The target is a two-component response regulator from Rhodobacterales.

Target sequence: MTTVAIVEDEAILALDMADLCEASGCRVLGLAASAQQASVCFVGVEPEILITDMDLAEGSNGVEVVEILRRRWPGIRVIFVTAATSPGKLDLIRSARPARILAKPVCPSELAKALRALAPAST

Starting nanobody, numbered sequentially along the chain: EVQLVESGGGQVETGGSLRLSCQASGSIFNSSILAWFRQRPGKEREFVATIFNYSGDTTYGSSVKGRFTISRDNAKSTVYLQMNSLKPEDTAVYYCYALRGKRESWGQGTQVTVSS

Here is the predicted structure of the unmutated complex.
């Protein structure tokens, strides 16, 4: 069962994405709203997939989340789900080399497709 | 509100080196991701390098990797771009960039010209 970490400071969206991940057969390890929370939330079980927004709480962003989690788990696959449209933010997202970038509002079928494509077990 | 002031641009021959500096204003420098971007003549602005605020880890654009080094001095609230083995295609306006949470700040840009 593929493990997923979700980092999103909009609580309703975080819960919606968690529901979609579980409906897709993933185990959601938890929800964090900031890079600081993510650094302590996901310490016990490897997150195989990270879903993160770029703009987060507590003066943090999704590129910081990727940095923190990839140091411990270099193989983590990253999905950005974001409304970030500025050239600077988009280029920083690309510098983090995500496997997918999905636009908000998130399309459930696009998220499910991304989760299926990135699961460690092949079809 | 972070104000960014770039310096160190100028003219240099192919194969030469330059060091760009960007001094940030305000108390939030240490909590910002810092980066350099550039805009080459007739091109869109492109990513050059970033340095992360928690670990100090760095990432580079493919065209500059191995030649450019980004670094920061937190005591001076300054980010640097050391540019070595410069090529004519590195000619651009170089912009300092800071991101803290949702807030991005851009410097005014400094011209780097590499003569062949």
């Amino acid at each position: 069962m593929t493990t997923v970490a979700i980092v999103e400071d909009e609580a309703i969206l975080a819960l919606d994405m968690a529901d979609l991940c579980e409906a897709s057969g993933c185990r959601v390890l938890g929800l964090a709203a900031s890079a600081q929370q993510a650094s302590v939330c996901f310490v016990g079980v490897e997150p195989e997939i990270l879903i993160t927004d770029m703009d987060l709480a507590e003066g943090s962003n999704g590129v910081e989340v990727v940095e923190i989690l990839r140091r411990r788990w270099p193989g983590i696959r990253v999905i950005f789900v974001t409304a970030a449209t500025s050239p600077g933010k988009l280029d920083l997202i690309r510098s983090a080399r995500p496997a997918r970038i999905l636009a908000k509002p998130v399309c459930p079928s696009e998220l499910a497709k991304a989760l299926r494509a990135l699961a460690p077990a092949s079809t | 509100e972070v104000q960014l002031v770039e310096s160190g641009g100028g003219q240099v021959e192919t194969g030469g080196s330059l060091r760009l500096s960007c001094q940030a204003s305000g108390s939030i420098f240490n909590s910002s991701i810092l980066a350099w971007f550039r805009q080459r003549p007739g091109k869109e602005r492109e990513f050059v390098a970033t340095i992360f605020n928690y670990s100090g880890d760095t990432t580079y654009g493919s065209s500059v990797k191995g030649r450019f080094t980004i670094s920061r001095d937190n005591a001076k609230s300054t980010v640097y771009l050391q540019m070595n083995s410069l090529k004519p295609e590195d000619t651009a306006v170089y912009y300092c960039y800071a991101l803290r949470g949702k807030r991005e700040s851009w410097g005014q840009g400094t011209q780097v010209t590499v003569s062949s």

All structures and binding outcomes here come from computation, and none has been measured.

The first variant combines D57Q in the binder's CDR2 with E104F in CDR3, and predicted binding is much weaker than for the starting design, our initial template. Binder D57 sits near the like-charged target E67, while binder E104 hydrogen bonds to target S86 and rests against K89. Glutamine should ease the repulsion, but phenylalanine cannot make the side-chain hydrogen bond. That may be a poor trade, though the variant cannot be placed reliably enough to check.

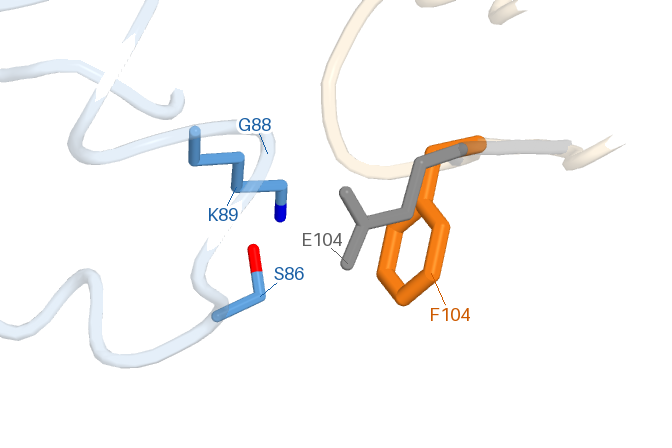
E104F near target S86, G88 and K89, overlaid on the template's pose, with the old side chain gray, the new one orange and target residues blue. These views use one predicted model apiece and draw its polar contacts as dashes; only those that persist from model to model count as bonds in the text.

Next come F52M and Y54F in CDR2, with Y97L in CDR3. The predicted effect is negative. In the template, these aromatic rings cover target V63 and E67, E64 and I68, and G88 and L92, respectively. Replacing two of them with nonaromatic side chains could loosen the fit, but the variant's binding geometry is uncertain and no single mutation can be blamed.

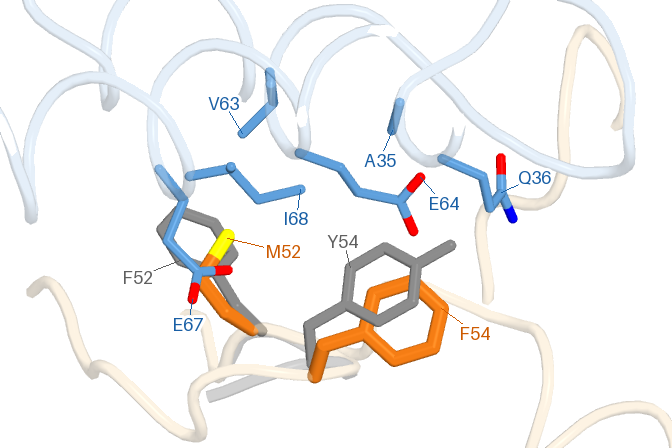
Y54F and F52M overlaid on the template's pose, beside target V63, E64, E67 and I68.

Y97H, tried alone in CDR3, underperforms in silico. The tyrosine lies against G88 and L92 on a target helix, whereas histidine only grazes L92. Glycine leaves a helix surface open for a broad ring to cover, and the smaller, more polar histidine probably fills that space less well.

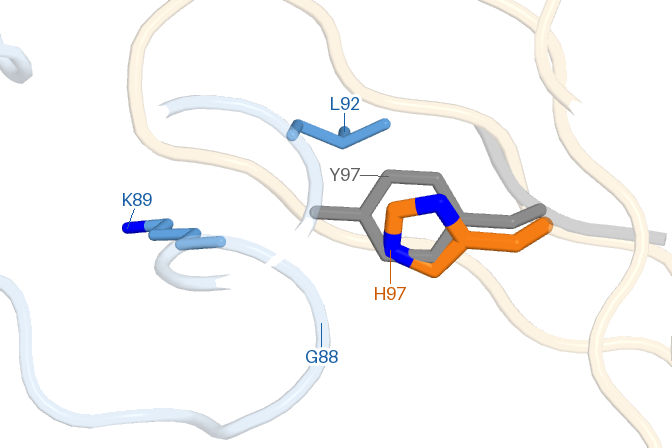
Y97H with target G88, K89 and L92.

With N53K and Y54L in CDR2 and E104D in CDR3, predicted binding is about the same, so the template stays. Binder K53 replaces a hydrogen bond to target E64 with a salt bridge. Binder L54 contacts target E67 and I68 and makes backbone hydrogen bonds to E67 and R71, while binder K102 picks up target L56. However, the shorter D104 loses the hydrogen bond to target S86 and hardly reaches K89. Gains and losses may be cancelling.

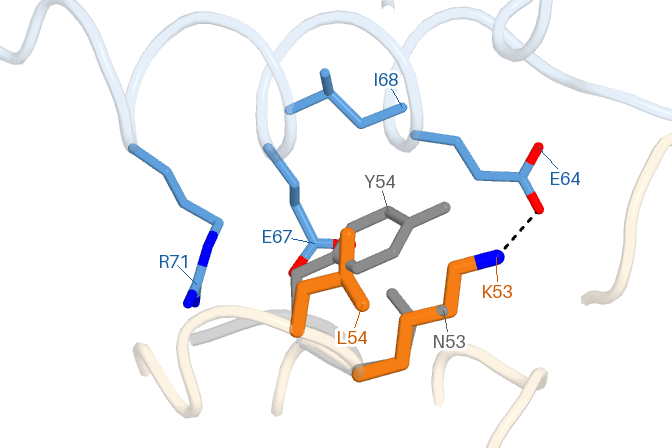
Y54L and N53K near target E64, E67, I68 and R71, with the old binder overlaid on the new pose.

K102I in CDR3 is predicted to be harmless, but offers no clear gain and is not kept. Isoleucine preserves the contact with target D55 and the backbone hydrogen bond to K89. New backbone hydrogen bonds link it to target G59, and binder G101 to target N61, without evident benefit. The lysine's charge seems dispensable, even beside an aspartate.

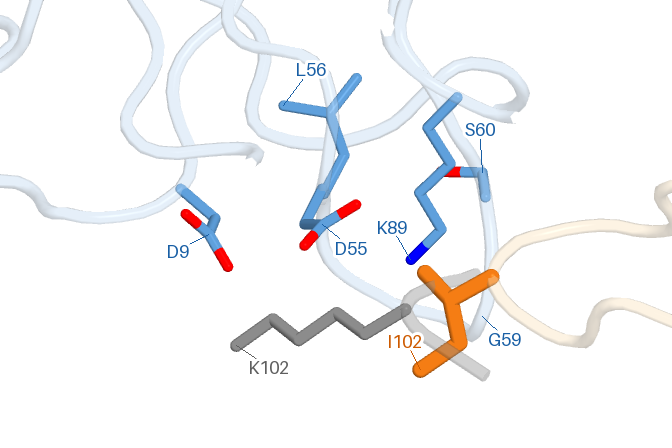
K102I among target D55, L56, G59 and K89.

The next variant carries D57G and T59V in CDR2 and K102N in CDR3, and the modelled interface deteriorates. Binder N102 keeps the lysine's contacts with target D55 and K89. Glycine removes the like charge near target E67 but makes no lasting contact, and valine only brushes target S95, where threonine sat snugly. Poorer packing or a more flexible CDR2 might outweigh the relief of repulsion.

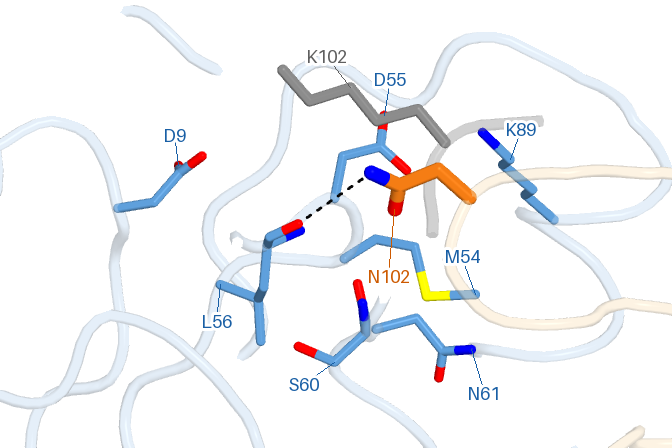
K102N with target D55, N61 and K89 among its neighbours.

Combining N53D and Y54P in CDR2 with E104G in CDR3 has a strongly negative predicted effect. No dependable complex emerges, so the old contacts are the only guide. Aspartate puts a negative charge where binder N53 hydrogen bonded to target E64. Proline restricts the loop and removes the ring covering target E64 and I68, and glycine deletes the side chain that reached target S86 and K89. Any of these could contribute.

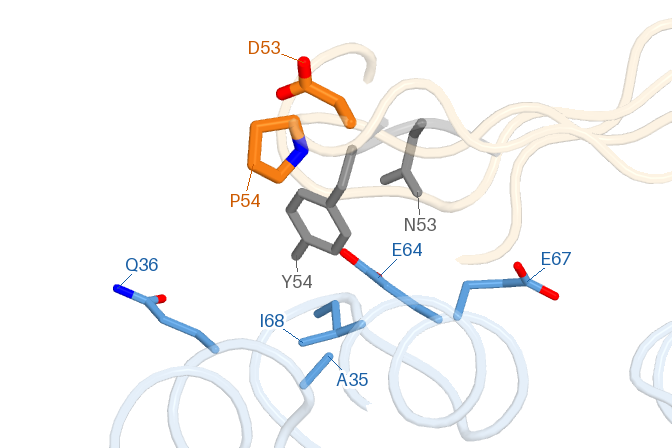
Y54P and N53D beside target E64, E67 and I68.

A35L in CDR1 plus S55D in CDR2 makes predicted binding far weaker. Binder A35 just reaches target L92, and leucine may be too bulky for that spot. Binder S55 hydrogen bonds to target E67 and lies against R71, so an aspartate could be repelled by the glutamate despite the nearby arginine. Both ideas are tentative because the variant has no well-defined placement.

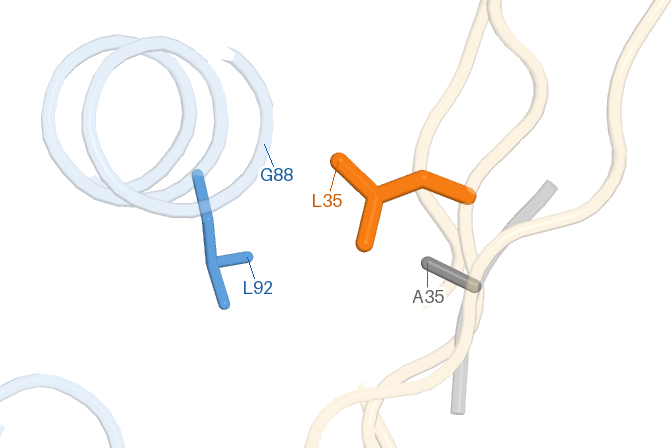
A35L near target G88 and L92.

S31N in CDR1, together with Y97I and R100T in CDR3, underperforms by a wide margin in silico. In the template, S31 only skims target E64 and R100 has no stable partner on the target. Losing the Y97 ring over target G88 and L92 is a natural suspect, consistent with Y97H. Still, the new contacts cannot be resolved, and the other mutations could affect loop shape.

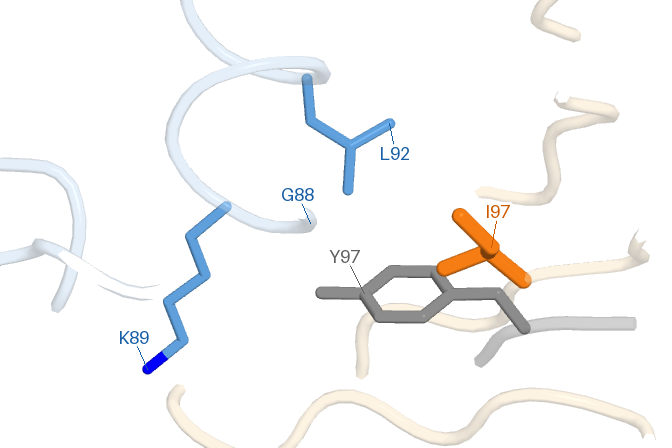
Y97I alongside target G88, K89 and L92.

Now N53K is tried by itself in CDR2, and the modelled interface improves. Where asparagine offered a hydrogen bond to target E64, lysine lies along that residue and forms a salt bridge, while its backbone hydrogen bonds to target E67. A long, positive side chain plausibly suits this acidic helix face. The result also suggests that Y54L, E104D or both masked the benefit earlier. N53K joins the template.

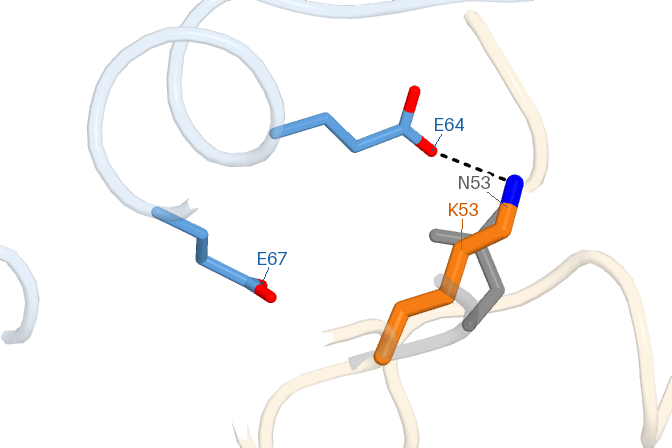
N53K with target E64 and E67.

On that background, I33L in CDR1 with S55T in CDR2 is predicted to be harmful. Leucine touches target V63 and L92 just as isoleucine did. Threonine rests against target E67 but lacks the backbone hydrogen bond that serine made to it. Altered branching at either position could nudge the loop, and this pair does not separate the two.

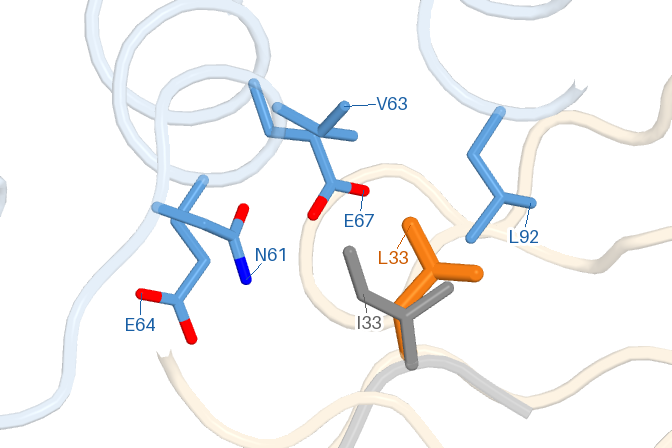
I33L near target V63, E64 and L92.

L34V in CDR1, with F52Y and S55T in CDR2, outperforms the template in silico. Binder T55 now nestles against target E67 and R71, making backbone hydrogen bonds to both and a side-chain hydrogen bond to E67. Binder Y52 keeps the ring contacts with target V63 and E67, and residue 34 has no steady target contact before or after.

Some packing is lost, namely binder F37 with target G88, F47 with D91, and T59 with S95. A closer hold on the helix bearing target E67 may compensate, although the credit belongs to the combination. All three mutations are carried forward.

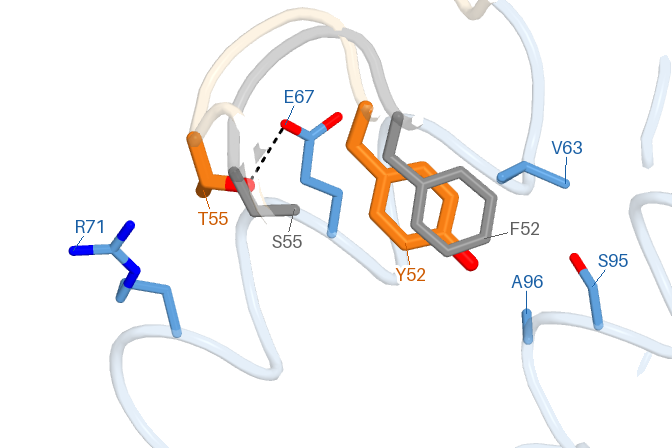
F52Y and S55T with target V63, E67, R71, S95 and A96.

Adding D57E in CDR2 and L99D and G101F in CDR3 gives much weaker predicted binding. In the current template, D57 forms a salt bridge with target R71, L99 sits against target K89 and L92, and the G101 backbone hydrogen bonds to target N61. The variant has no trustworthy pose. Burying a carboxylate beside target L92 could be costly, as could forcing a large ring into a glycine position.

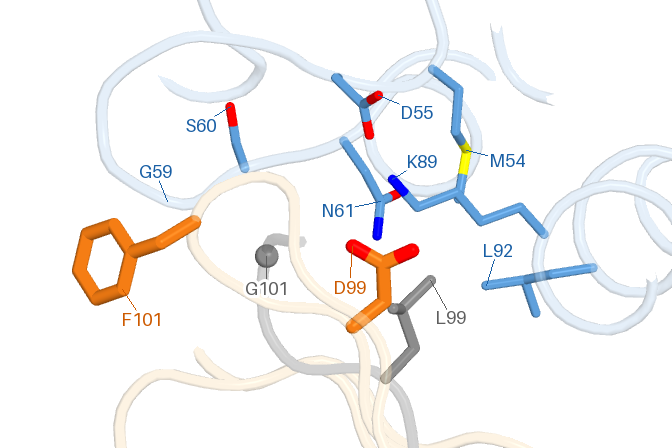
L99D and G101F near target D55, N61, K89 and L92.

For Y54I alone, in CDR2, the predicted effect is negative. Isoleucine still meets target E64 and I68, but gives up the tyrosine's packing and backbone hydrogen bond with E67. Binder K53 and T55 also lose their backbone bonds to that glutamate, binder D57 brings its negative charge close to it, and binder I33 loses target L92. The whole loop appears to sit less favorably.

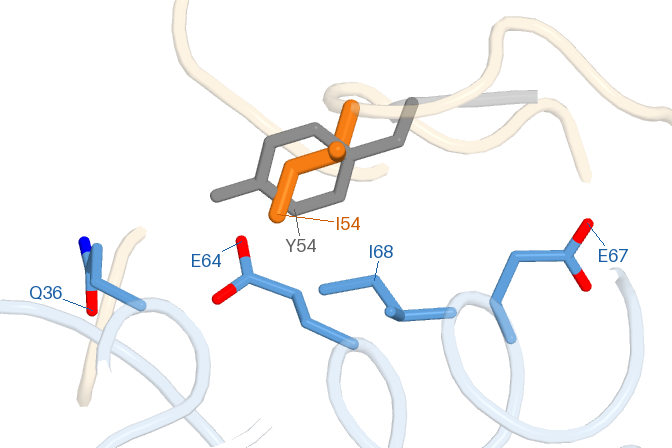
Y54I beside target E64, E67 and I68.

When Y54I is paired with S31Q in CDR1, predicted binding is stronger than the template's. This time I54 retains the tyrosine's contacts with target E64, E67 and I68, including the backbone hydrogen bond. Binder Y52 gains hydrogen bonds to the backbone of target S95 and A96, and binder F47 regains target D91. Contacts of binder I33 with target E64 and binder T55 with target R71 drop away.

S31Q is the only difference from the previous variant, yet neither serine nor glutamine holds a target contact. Its own contacts therefore do not explain the reversal, though an indirect effect on loop position is possible. Both mutations enter the template.

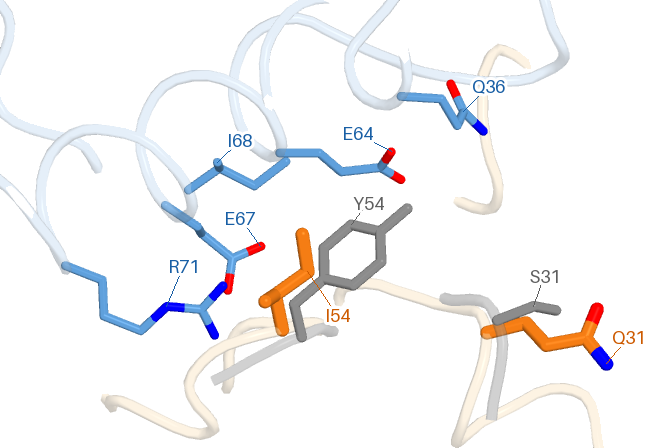
Y54I and S31Q with target E64, E67, I68 and R71.

With I33L in CDR1 and R103S in CDR3, the modelled interface deteriorates sharply. Leucine keeps target L92 but loses V63, while residue 103 has no persistent target contact in either form. Binder Y52 loses its hydrogen bonds to target S95, and binder F47 leaves target D91. New contacts appear from binder F37, Y52 and K53 to target L92, E64 and G59, respectively. This looks like a shifted fit, perhaps from leucine's different shape, although R103S cannot be excluded.

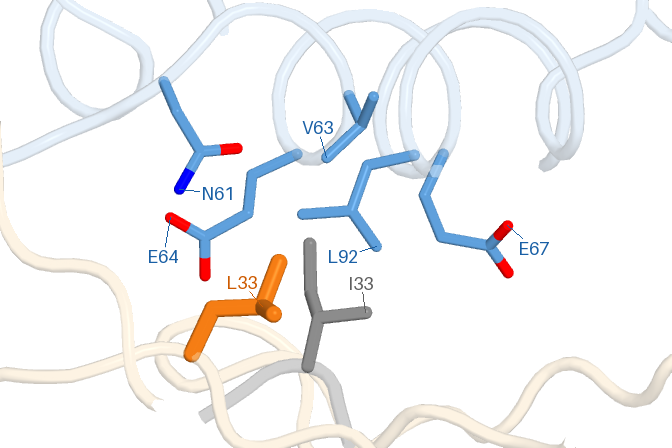
I33L among target N61, V63, E64, E67 and L92.

Y52M and I54M in CDR2, plus K102M in CDR3, are predicted to be very harmful together. Binder M52 still touches target V63 and E67, but has no hydroxyl to bond with S95 and A96. Binder M54 loses target E64, and M102 loses the backbone bond to target K89. Binder F47 also parts from target S95, and binder T55 loses a hydrogen bond to target E67. Flexible hydrophobic contact seems a poor substitute for this polar network.

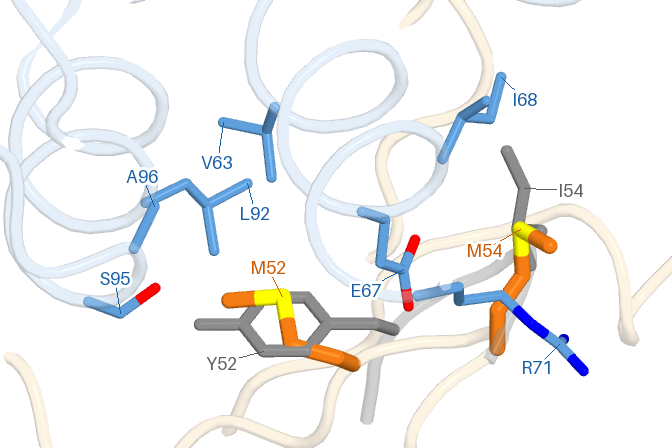
Y52M and I54M near target V63, E67, I68, S95 and A96.

The single CDR2 mutation Y52E leaves predicted binding far weaker. Tyrosine spans two target helices, covering V63 and E67 while hydrogen bonding to S95 and A96. Glutamate keeps only the E67 contact and brings a like charge to it. Binder I54 also loses target E64, and T55 loosens its hold on target E67. Repulsion and the missing ring and hydroxyl probably all matter.

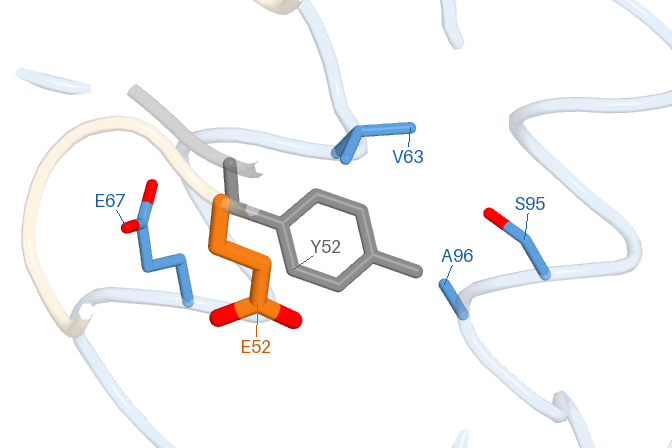
Y52E with target V63, E67, S95 and A96.

I33L, Y52L and Y97W, one in each CDR, have a strongly negative predicted effect. The template residues together cover target V63 and L92, with Y52 also supplying hydrogen bonds. All the replacements are hydrophobic, which suggests that shape and the tyrosine hydroxyls count too, but the complex is too uncertain to show what is lost.

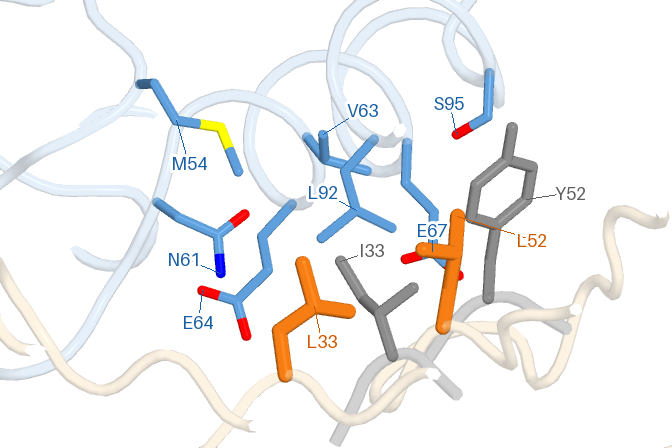
Y52L and I33L near target V63, E67, L92 and S95.

The best design overall carries S31Q, L34V, F52Y, N53K, Y54I and S55T. It far outperforms the starting nanobody in silico, and its interface is predicted with confidence.

Final sequence: EVQLVESGGGQVETGGSLRLSCQASGSIFNQSIVAWFRQRPGKEREFVATIYKITGDTTYGSSVKGRFTISRDNAKSTVYLQMNSLKPEDTAVYYCYALRGKRESWGQGTQVTVSS

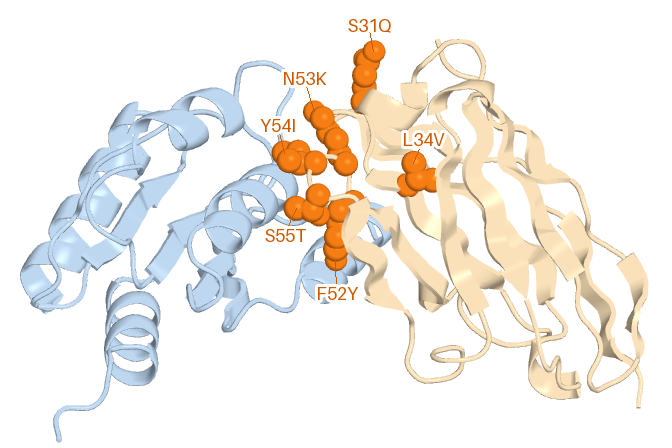
The whole final complex, with the target pale blue, the binder pale orange and side chains that differ from the start as orange spheres.

The predictions favor a binder that covers target V63 and L92 with well-fitted hydrophobic side chains while satisfying the acidic E64 and E67 nearby. On the binder, that means isoleucine at 33, tyrosine at 97 and leucine at 99, plus a tyrosine at 52 whose hydroxyl can reach target S95 and A96. Lysine at 53, paired with target E64, is the clearest individual gain. Threonine at 55 and the backbone of residues 53 to 55 hydrogen bond to target E67. Isoleucine at 54 is favored only in the company of Q31.

Around this core, binder F37, R45 and F47 meet target D91, with R45 forming a salt bridge, and binder T59 rests on target S95. Binder E104 is long enough to hydrogen bond to target S86, while position 102 accepts either lysine or isoleucine.

The predictions argue most directly against glutamate at binder position 52 and histidine at 97. Acidic residues at 53, 55 or 99, leucine at 33 or 35, and the nonaromatic replacements methionine and leucine at 52 also look best avoided, though that evidence comes only from variants with several mutations.